The target was HigA, the antitoxin that counters the toxin HigB, from Pseudomonadota; the sequence shown may be one domain of it. The binder was an antibody Fv, a heavy-chain variable domain paired with a light-chain one. No laboratory measurements entered this work: the structures, and every statement about binding, are computer predictions.

Target sequence: MHMHNPAHPGEILAGWLADLGTSITAFAAHIGLSRVLVSRILHAKAGITADTDLRLSDALGTTPGYWLRIQGQYDLWQASQNDRPVIERLAA

Starting binder, heavy chain then light chain: VH: QVQLVQSGAEVKKPGSSVKVSCKASGGKNSLYAVSWVRQAPGQGLEWMGGIDRVFGELNYAQKFQGRVTITADESTSTAYMELSSLRSEDTAVYYCARGLGLYFQMLIVVWGQGTTVTVSS VL: QSVLTQPPSVSEAPRQRVTISCSGSSSNIGGLSVNWYQQLPGKAPKLLIYYNDQRLSGVSDRFSGSKSGTSASLAISGLQSEDEADYYCAAADGTPVGVVFGGGTQLTVL

In silico complex, binder last:
Amino acid sequence: MHMHNPAHPGEILAGWLADLGTSITAFAAHIGLSRVLVSRILHAKAGITADTDLRLSDALGTTPGYWLRIQGQYDLWQASQNDRPVIERLAA
Amino acid sequence: QVQLVQSGAEVKKPGSSVKVSCKASGGKNSLYAVSWVRQAPGQGLEWMGGIDRVFGELNYAQKFQGRVTITADESTSTAYMELSSLRSEDTAVYYCARGLGLYFQMLIVVWGQGTTVTVSS
Amino acid sequence: QSVLTQPPSVSEAPRQRVTISCSGSSSNIGGLSVNWYQQLPGKAPKLLIYYNDQRLSGVSDRFSGSKSGTSASLAISGLQSEDEADYYCAAADGTPVGVVFGGGTQLTVL
């Protein structure tokens, strides 16, 4: 699927936490990450790593890799908006 | 807190179509996942289908396949559900809802106010 | 026909405790999480319990959920007249966005 300007995974996660009524401090403690890191993720200042995805999977019931897929779509779109070098197809 | 506001009540004739809208108040990324659920008078909740805007996945309940179309417009934060070939048994309240965990464990959290659709001749 | 089976109605006196059951199968409740919704008369449903036993913020601790095998239960203690509503269990249906609801249980507080 071709996503136009996809959301940062932290933006989506922030919506989930708001819907569930969970504070940043309580959630960070629950998943064993610093409040600072979680805050940076929620404000789109840090990405979601594989370790973070697995912690979110345990806490929120998402399939492992769910948040990484969102991160990947975001990163791909962001990179596609920059000037790109021309790279030729590799001959088989 | 996100609110989902649906279009107004509709009265339709059998054989026609209805298109219900659902607008989120929280900005352009507020409709990352939407489900449509209906409830006939005196009956239970019936899931009709859903769209995952994040992954672009779309599923319809088998009962509604071929008659229901679910779309979303990110630029207006609005989702739509269109039900065609209406029958009297399609008289119901139609809800949109924002879901979480859209990959294999969907959790519906925020519900719209509902849109009453009456099908009568 | 719902794949999740709930009793059509339950009743109990004020201040007492009631449980509402939800029976499913290994393909839904057995392997996936159960959520519970309250629908007050004339209103849209609202989420009470998610992921089997987690209360949504703002939901009274009189409400609790549990899951065992292919069955789930919603318990309501200290019953009040405001608890009179329809209650639905729900689970994923094994597809990316699919949801199945139980048939609903009408709670009457005598």

Residues are numbered sequentially along each chain. The starting design was the first reference, and each step was compared with the reference standing at that time.

In the starting model, the binder sat over target helices carrying Ile12, Trp16, Asp19, Leu20, Tyr66, Arg69 and Ile70, with nearby loops at the edges. Heavy-chain Tyr32 in CDR-H1 lay against target Ile12 and Trp16. In CDR-H2, heavy-chain Phe55 covered target Tyr66, Arg69 and Ile70, while heavy-chain Val54 touched Ile70 and used its backbone to hydrogen-bond target Gln73. In CDR-H3, heavy-chain Arg98 formed a salt bridge with target Asp19, and heavy-chain Leu100 sat against target Trp16 and Leu20. The light chain covered the neighboring edge: Tyr50 and Leu56 met target Leu20, Tyr51 reached target Leu60, and Ser57 lay beside target Gly21.

The first step combined two heavy-chain mutations, Tyr32 to Lys in CDR-H1 and Gly56 to Asp in CDR-H2. The pair was about as good a predicted binder as the reference, which stayed in place. Tyr32 had touched target Ile12 and Trp16; Lys32 kept only Ile12. Asp56 gained a contact with target Met3 that Gly56 had lacked. The small loss and small gain may have offset each other, though the pair was not separated.

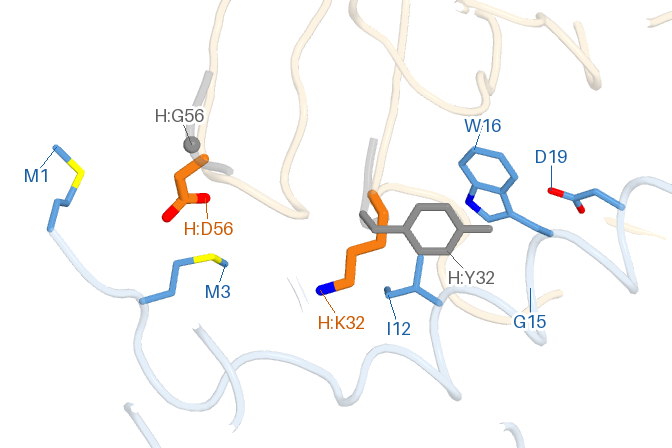
Heavy-chain Tyr32 to Lys and Gly56 to Asp, with the old side chains in gray, the new ones in orange, and target residues including Met3, Ile12 and Trp16 in blue. In every panel, a dashed line is a polar contact in that particular model; the description keeps to bonds found in a majority of the models.

The next step changed the light chain twice: Tyr50 to Phe, at a framework position beside CDR-L2, and Ser57 to Lys, within that loop. Predicted binding was essentially unchanged, so neither mutation was carried forward. Phe50 stayed against target Leu20, as Tyr50 had, which suggests that an aromatic ring sufficed there without its hydroxyl. Lys57 still touched target Gly21, but the backbone-to-backbone hydrogen bond between position 57 and target Leu20 was no longer seen.

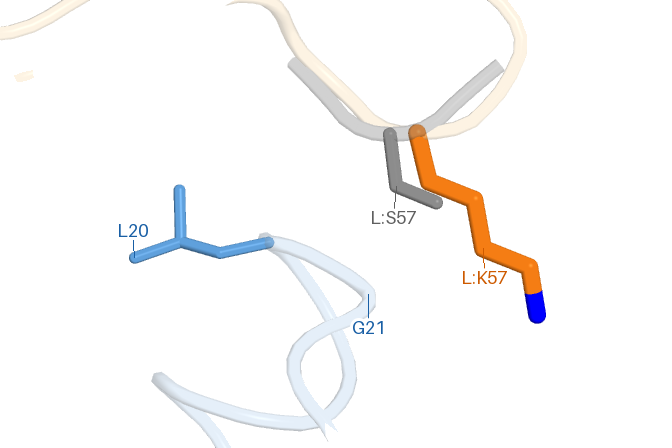
Light-chain Ser57 to Lys, shown with target Leu20 and Gly21.

Heavy-chain Phe104 to Leu, in CDR-H3, was tried alone. It came out level with the reference as a predicted binder, and the starting design was kept. Neither Phe104 nor Leu104 held a steady contact with the target, so a change between two nonpolar side chains had little to act on. Heavy-chain Tyr32 gained a hydrogen bond to target Asp19 in the new model, without a visible benefit to the ranking.

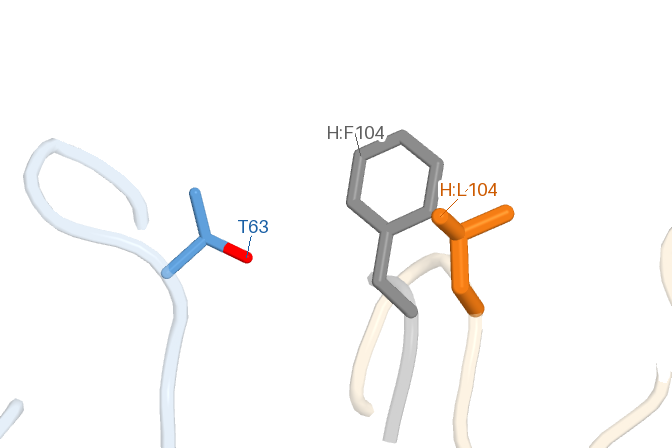
Heavy-chain Phe104 to Leu, shown with target Thr63.

Heavy-chain Leu100 to His was a single mutation in the middle of CDR-H3. It was a better predicted binder than the starting design and became the new reference. Leu100 had rested against target Trp16 and Leu20. His100 kept Trp16, gave up Leu20, and added contacts with target Gly15 and Asp19, including a hydrogen bond to Asp19. A likely reason is that the polar, aromatic imidazole suited a site where an acidic residue lies next to a tryptophan. Heavy-chain Tyr32 lost its contact with Trp16 in the same model.

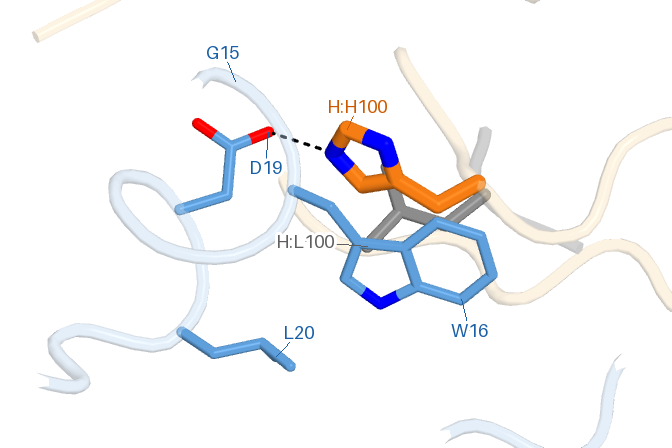
Heavy-chain Leu100 to His, shown with target Gly15, Trp16, Asp19 and Leu20.

With His100 in place, a step paired heavy-chain Arg53 to Trp in CDR-H2 with heavy-chain Val110 to Lys in CDR-H3. The double mutant showed no clear change in predicted binding, and the His100 design remained the reference. Position 53 only grazed target Met3 before and after, and position 110 only grazed target Asp19. Both residues sat at the margin of the interface, which probably explains why even large changes of size and charge mattered little.

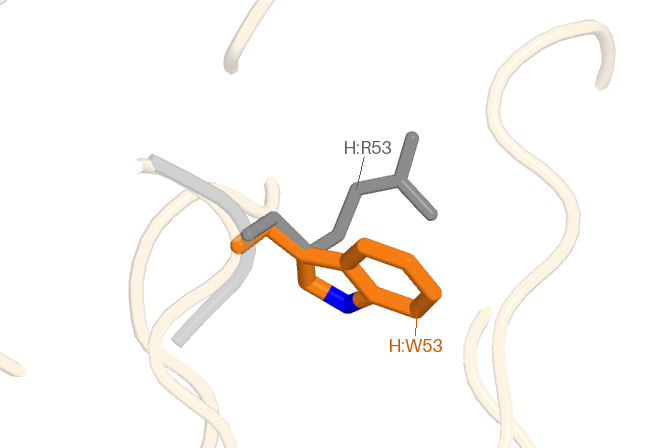
Heavy-chain Arg53 to Trp in CDR-H2, with no target residue close enough to be drawn.

Light-chain Ser57 to Thr was a small change in CDR-L2, adding one methyl group and keeping the hydroxyl. Its predicted binding matched the reference, which was retained. Ser57 had touched target Gly21; Thr57 did the same and its side chain also hydrogen-bonded to the backbone of target Leu20 and Gly21. Heavy-chain Arg98 gained a hydrogen bond to the backbone of target Gly15 as well. The contacts do not explain why these additions brought no predicted gain.

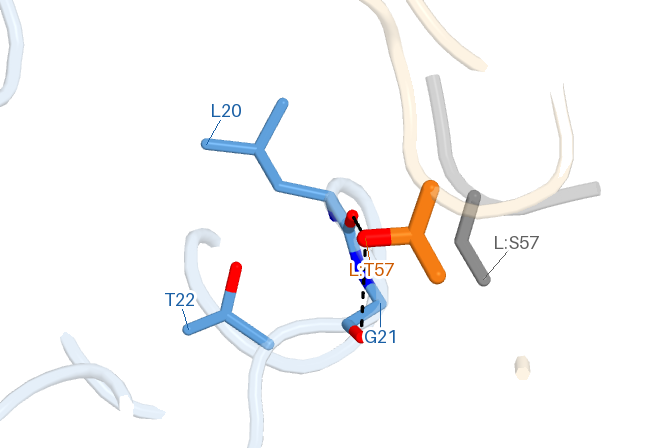
Light-chain Ser57 to Thr, shown with target Leu20, Gly21 and Thr22.

Two neighboring light-chain residues then changed together, Tyr50 to Val and Tyr51 to Arg. Taken as a pair, they were neither a better nor a poorer predicted binder, and the reference held. Val50 lost the contact with target Leu20 that Tyr50 had made. Arg51, in CDR-L2, kept target Gly61, added Leu60, and hydrogen-bonded to the backbone of target Ala59 and Leu60. The new polar contacts may have made up for the lost one, but the two effects could not be separated.

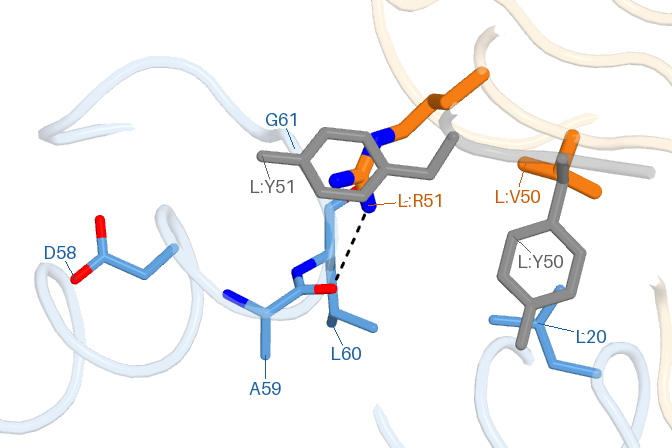
Light-chain Tyr50 to Val and Tyr51 to Arg, shown with target Leu20, Asp58, Ala59, Leu60 and Gly61.

Light-chain Ser57 to Lys returned, this time by itself and beside His100. Again the computed ranking hardly moved, and Ser57 stayed in the reference. Both side chains touched target Gly21, and Lys57 found no acidic partner. With Lys and Thr both tolerated, this position appeared permissive, probably because its neighbor Gly21 has no side chain to impose a strong preference.

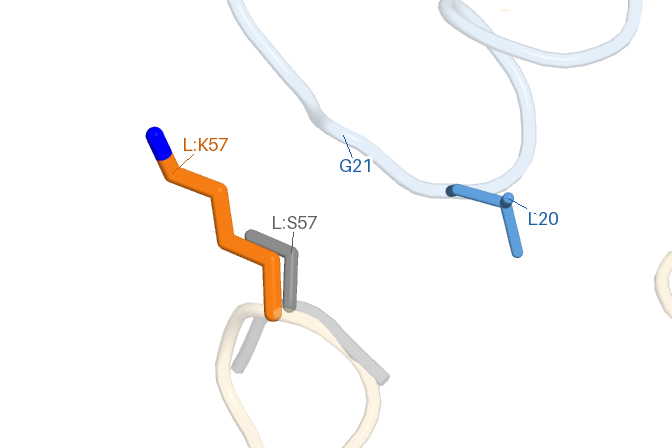
Light-chain Ser57 to Lys in the His100 background, shown with target Leu20 and Gly21.

Light-chain Tyr50 to Gln placed a polar amide at the framework position facing target Leu20. This was a poorer predicted binder, and Tyr50 was kept. Tyr50 had rested against Leu20, whereas Gln50 only grazed it. Hydrogen bonds gained elsewhere, from heavy-chain Tyr32 to the backbone of target Glu11 and from heavy-chain Arg98 to that of Gly15, did not compensate. The likeliest reason is polarity: a nonpolar leucine offers an amide little, and the nonpolar Phe50 and Val50 had both been tolerated, though each alongside a second mutation.

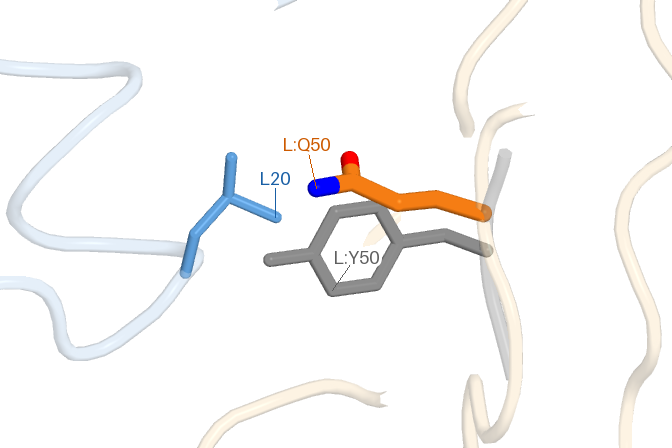
Light-chain Tyr50 to Gln, shown with target Leu20.

Heavy-chain Tyr32 to Leu in CDR-H1 was paired with heavy-chain Gly56 to Leu in CDR-H2. The result was a predicted binder of about equal rank, so neither was adopted. In this reference Tyr32 touched target Ala7, Glu11 and Ile12 and hydrogen-bonded to Glu11; Leu32 only grazed Ile12. Leu56, in turn, settled against target Met3, which Gly56 had merely grazed. That nonpolar contact may have balanced the loss at position 32, as far as a paired test can tell.

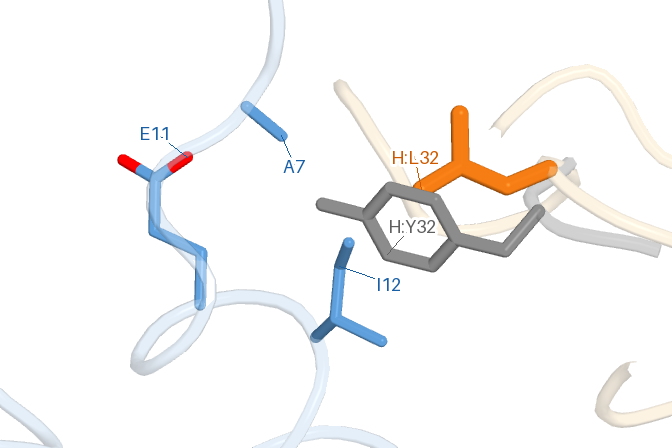
Heavy-chain Tyr32 to Leu, shown with target Ala7, Glu11 and Ile12.

Heavy-chain His100 to Arg tested a longer, positively charged side chain in CDR-H3. It was a far poorer predicted binder, and His100 stayed. This was not visible in the contacts: Arg100 still touched target Gly15, Trp16 and Asp19, formed a salt bridge with Asp19, and hydrogen-bonded to the backbone of Gly15. One possible reason is that heavy-chain Arg98 already served Asp19, leaving a second full positive charge poorly placed. A longer list of contacts did not mean stronger predicted binding.

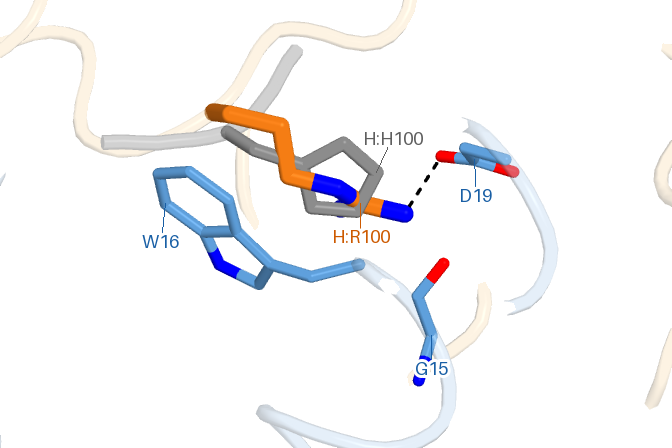
Heavy-chain His100 to Arg, shown with target Gly15, Trp16 and Asp19.

One mutation in each chain came next: heavy-chain Phe55 to Tyr in CDR-H2 and light-chain Leu56 to Trp in CDR-L2. Together they made a poorer predicted binder, and both were dropped. Phe55 had covered target Tyr66, Arg69, Ile70 and Gln73, but Tyr55 kept only Tyr66. Trp56 held target Leu20 and added Asp19. The whole binder shifted, and contacts from heavy-chain His100 to Asp19 and from light-chain Tyr50 to Leu20 disappeared. The added bulk or polarity may have disturbed the fit, but neither mutation can be blamed alone.

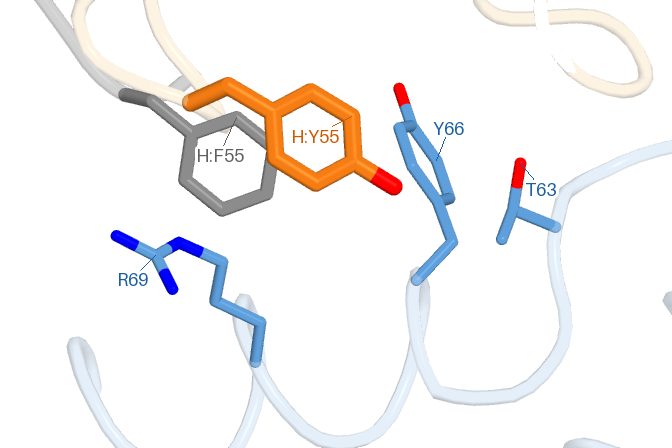
Heavy-chain Phe55 to Tyr, with the old binder laid onto the new pose and target Thr63, Tyr66 and Arg69 shown.

Heavy-chain Leu102 to Ala trimmed a side chain in CDR-H3. The trimmed version kept pace with the reference in predicted binding but did not replace it. Leu102 had only grazed target Tyr66, and Ala102 did likewise, so little nonpolar contact was there to lose. Heavy-chain Arg98 gained a hydrogen bond to the backbone of target Gly15, again without a clear effect on rank.

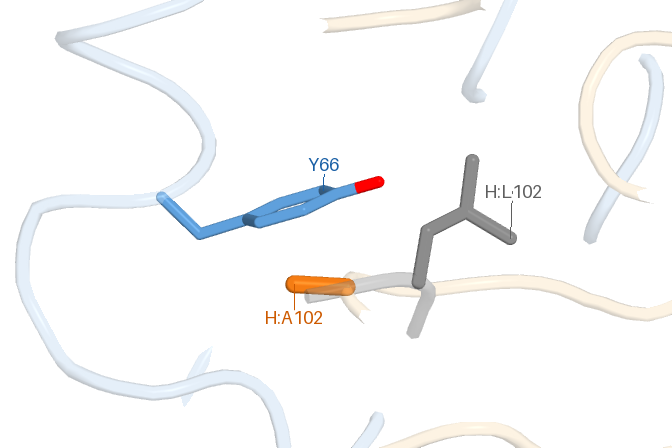
Heavy-chain Leu102 to Ala, shown with target Tyr66.

Heavy-chain Asn29 to Phe exchanged a polar CDR-H1 residue for a large aromatic one. Expected binding stayed about the same, and Asn29 was retained. Asn29 had touched and hydrogen-bonded to target Glu11; Phe29 made no steady contact. Heavy-chain Leu31 moved against Glu11 instead, while heavy-chain Tyr32 lost Ile12. The Asn29 hydrogen bond therefore seemed dispensable, perhaps because it lay at the edge of the interface.

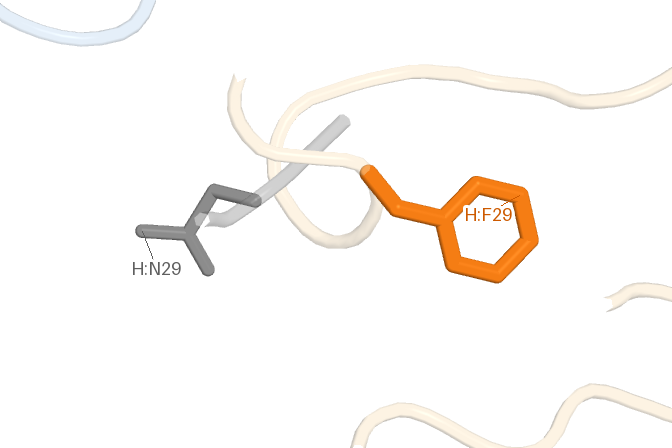
Heavy-chain Asn29 to Phe, with the old binder laid onto the new pose and no target residue close enough to be drawn.

Heavy-chain Leu107 to Ile in CDR-H3 was combined with light-chain Ser57 to Thr. The pair ranked level with the reference in the predictions, and neither was kept. Leu107 had grazed target Leu20, a touch that Ile107 lost. Thr57 stayed beside target Gly21 and its side chain hydrogen-bonded to the backbone of Leu20. Both changes were small in size and character, in keeping with the flat result.

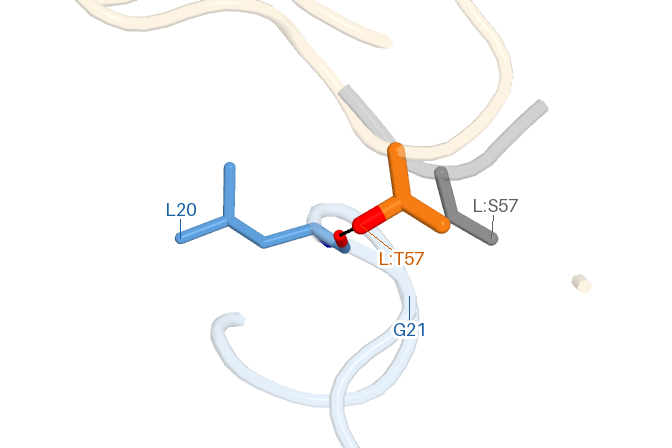
Light-chain Ser57 to Thr alongside heavy-chain Leu107 to Ile, shown with target Leu20 and Gly21.

Two more CDR-H3 residues changed together, heavy-chain Gly99 to Val and Leu102 to Thr. The double mutant was a better predicted binder and became the reference, carrying Val99, His100 and Thr102. Val99 made no steady target contact, as Gly99 had not. Thr102 settled against target Thr62 and Tyr66, where Leu102 had only grazed Tyr66. Thr may have suited the polar groups of those two residues, but Val99 may also have steadied the loop. Contacts appeared elsewhere too: heavy-chain Arg98 with the Gly15 backbone, Gln105 with Gly61, and Leu107 with Trp16. The gain belongs to the pair.

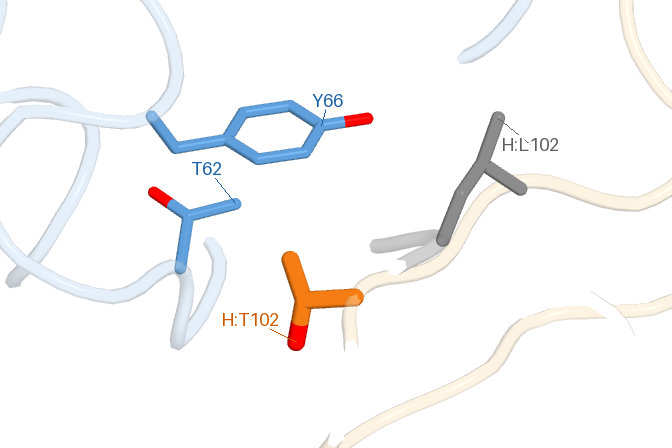
Heavy-chain Leu102 to Thr, shown with target Thr62 and Tyr66.

Against this new reference, heavy-chain Ala33 to Ile in CDR-H1 was joined with heavy-chain Met106 to Glu in CDR-H3. Predicted binding was again about the same, and the Val99, His100, Thr102 design stood. Ile33 only grazed target Tyr66, and position 106 made no steady contact before or after. Heavy-chain Leu107 lost its contacts with target Trp16 and Leu20, and Arg98 lost its hydrogen bond to the Gly15 backbone while gaining contact with Asp19. Why those losses did not lower the rank is not clear from the contacts.

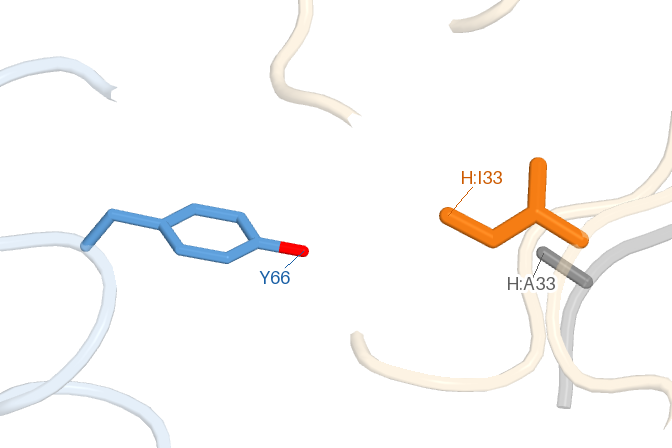
Heavy-chain Ala33 to Ile, shown with target Tyr66.

The overall best was therefore the design with three heavy-chain mutations from the start: Gly99 to Val, Leu100 to His and Leu102 to Thr. It was a far better predicted binder than the starting design, with moderate confidence in its modelled interface.

Best design, heavy chain then light chain: VH: QVQLVQSGAEVKKPGSSVKVSCKASGGKNSLYAVSWVRQAPGQGLEWMGGIDRVFGELNYAQKFQGRVTITADESTSTAYMELSSLRSEDTAVYYCARVHGTYFQMLIVVWGQGTTVTVSS VL: QSVLTQPPSVSEAPRQRVTISCSGSSSNIGGLSVNWYQQLPGKAPKLLIYYNDQRLSGVSDRFSGSKSGTSASLAISGLQSEDEADYYCAAADGTPVGVVFGGGTQLTVL

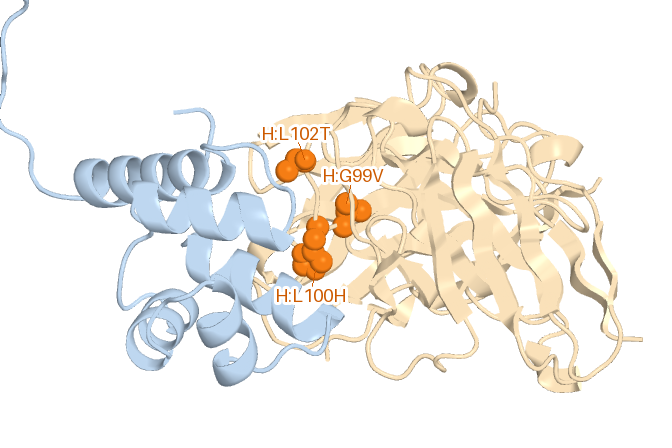
The whole final complex, with the target in pale blue, the binder in pale orange, and the side chains that differ from the start as orange spheres.

For this target, the predictions favored a binder centered on CDR-H3. Heavy-chain position 100 was the most sensitive one tested: facing target Gly15, Trp16 and Asp19, it favored His over Leu, and Arg was to be avoided despite its salt bridge. Heavy-chain Arg98 paired with Asp19 throughout the design's favored models, but it was never mutated, so its importance remained an inference. Val99 with Thr102 was favored as a pair; Ala102 alone brought no gain, so removing Leu102 was not enough by itself.

Beside target Leu20, light-chain position 50 favored Tyr, with Phe or Val tolerated in paired tests and Gln to be avoided. Heavy-chain Phe55 against target Tyr66, Arg69 and Ile70, and light-chain Leu56 against Leu20, were best left together, since changing both to Tyr and Trp cost predicted binding; which one mattered more was not settled. Light-chain position 57 accepted Ser, Thr or Lys, and heavy-chain positions 29 and 32 also tolerated change, the latter only in paired tests. These looked like places to adjust other properties rather than to seek stronger predicted binding. More broadly, the predictions favored side chains matched to their surroundings over those that simply added contacts.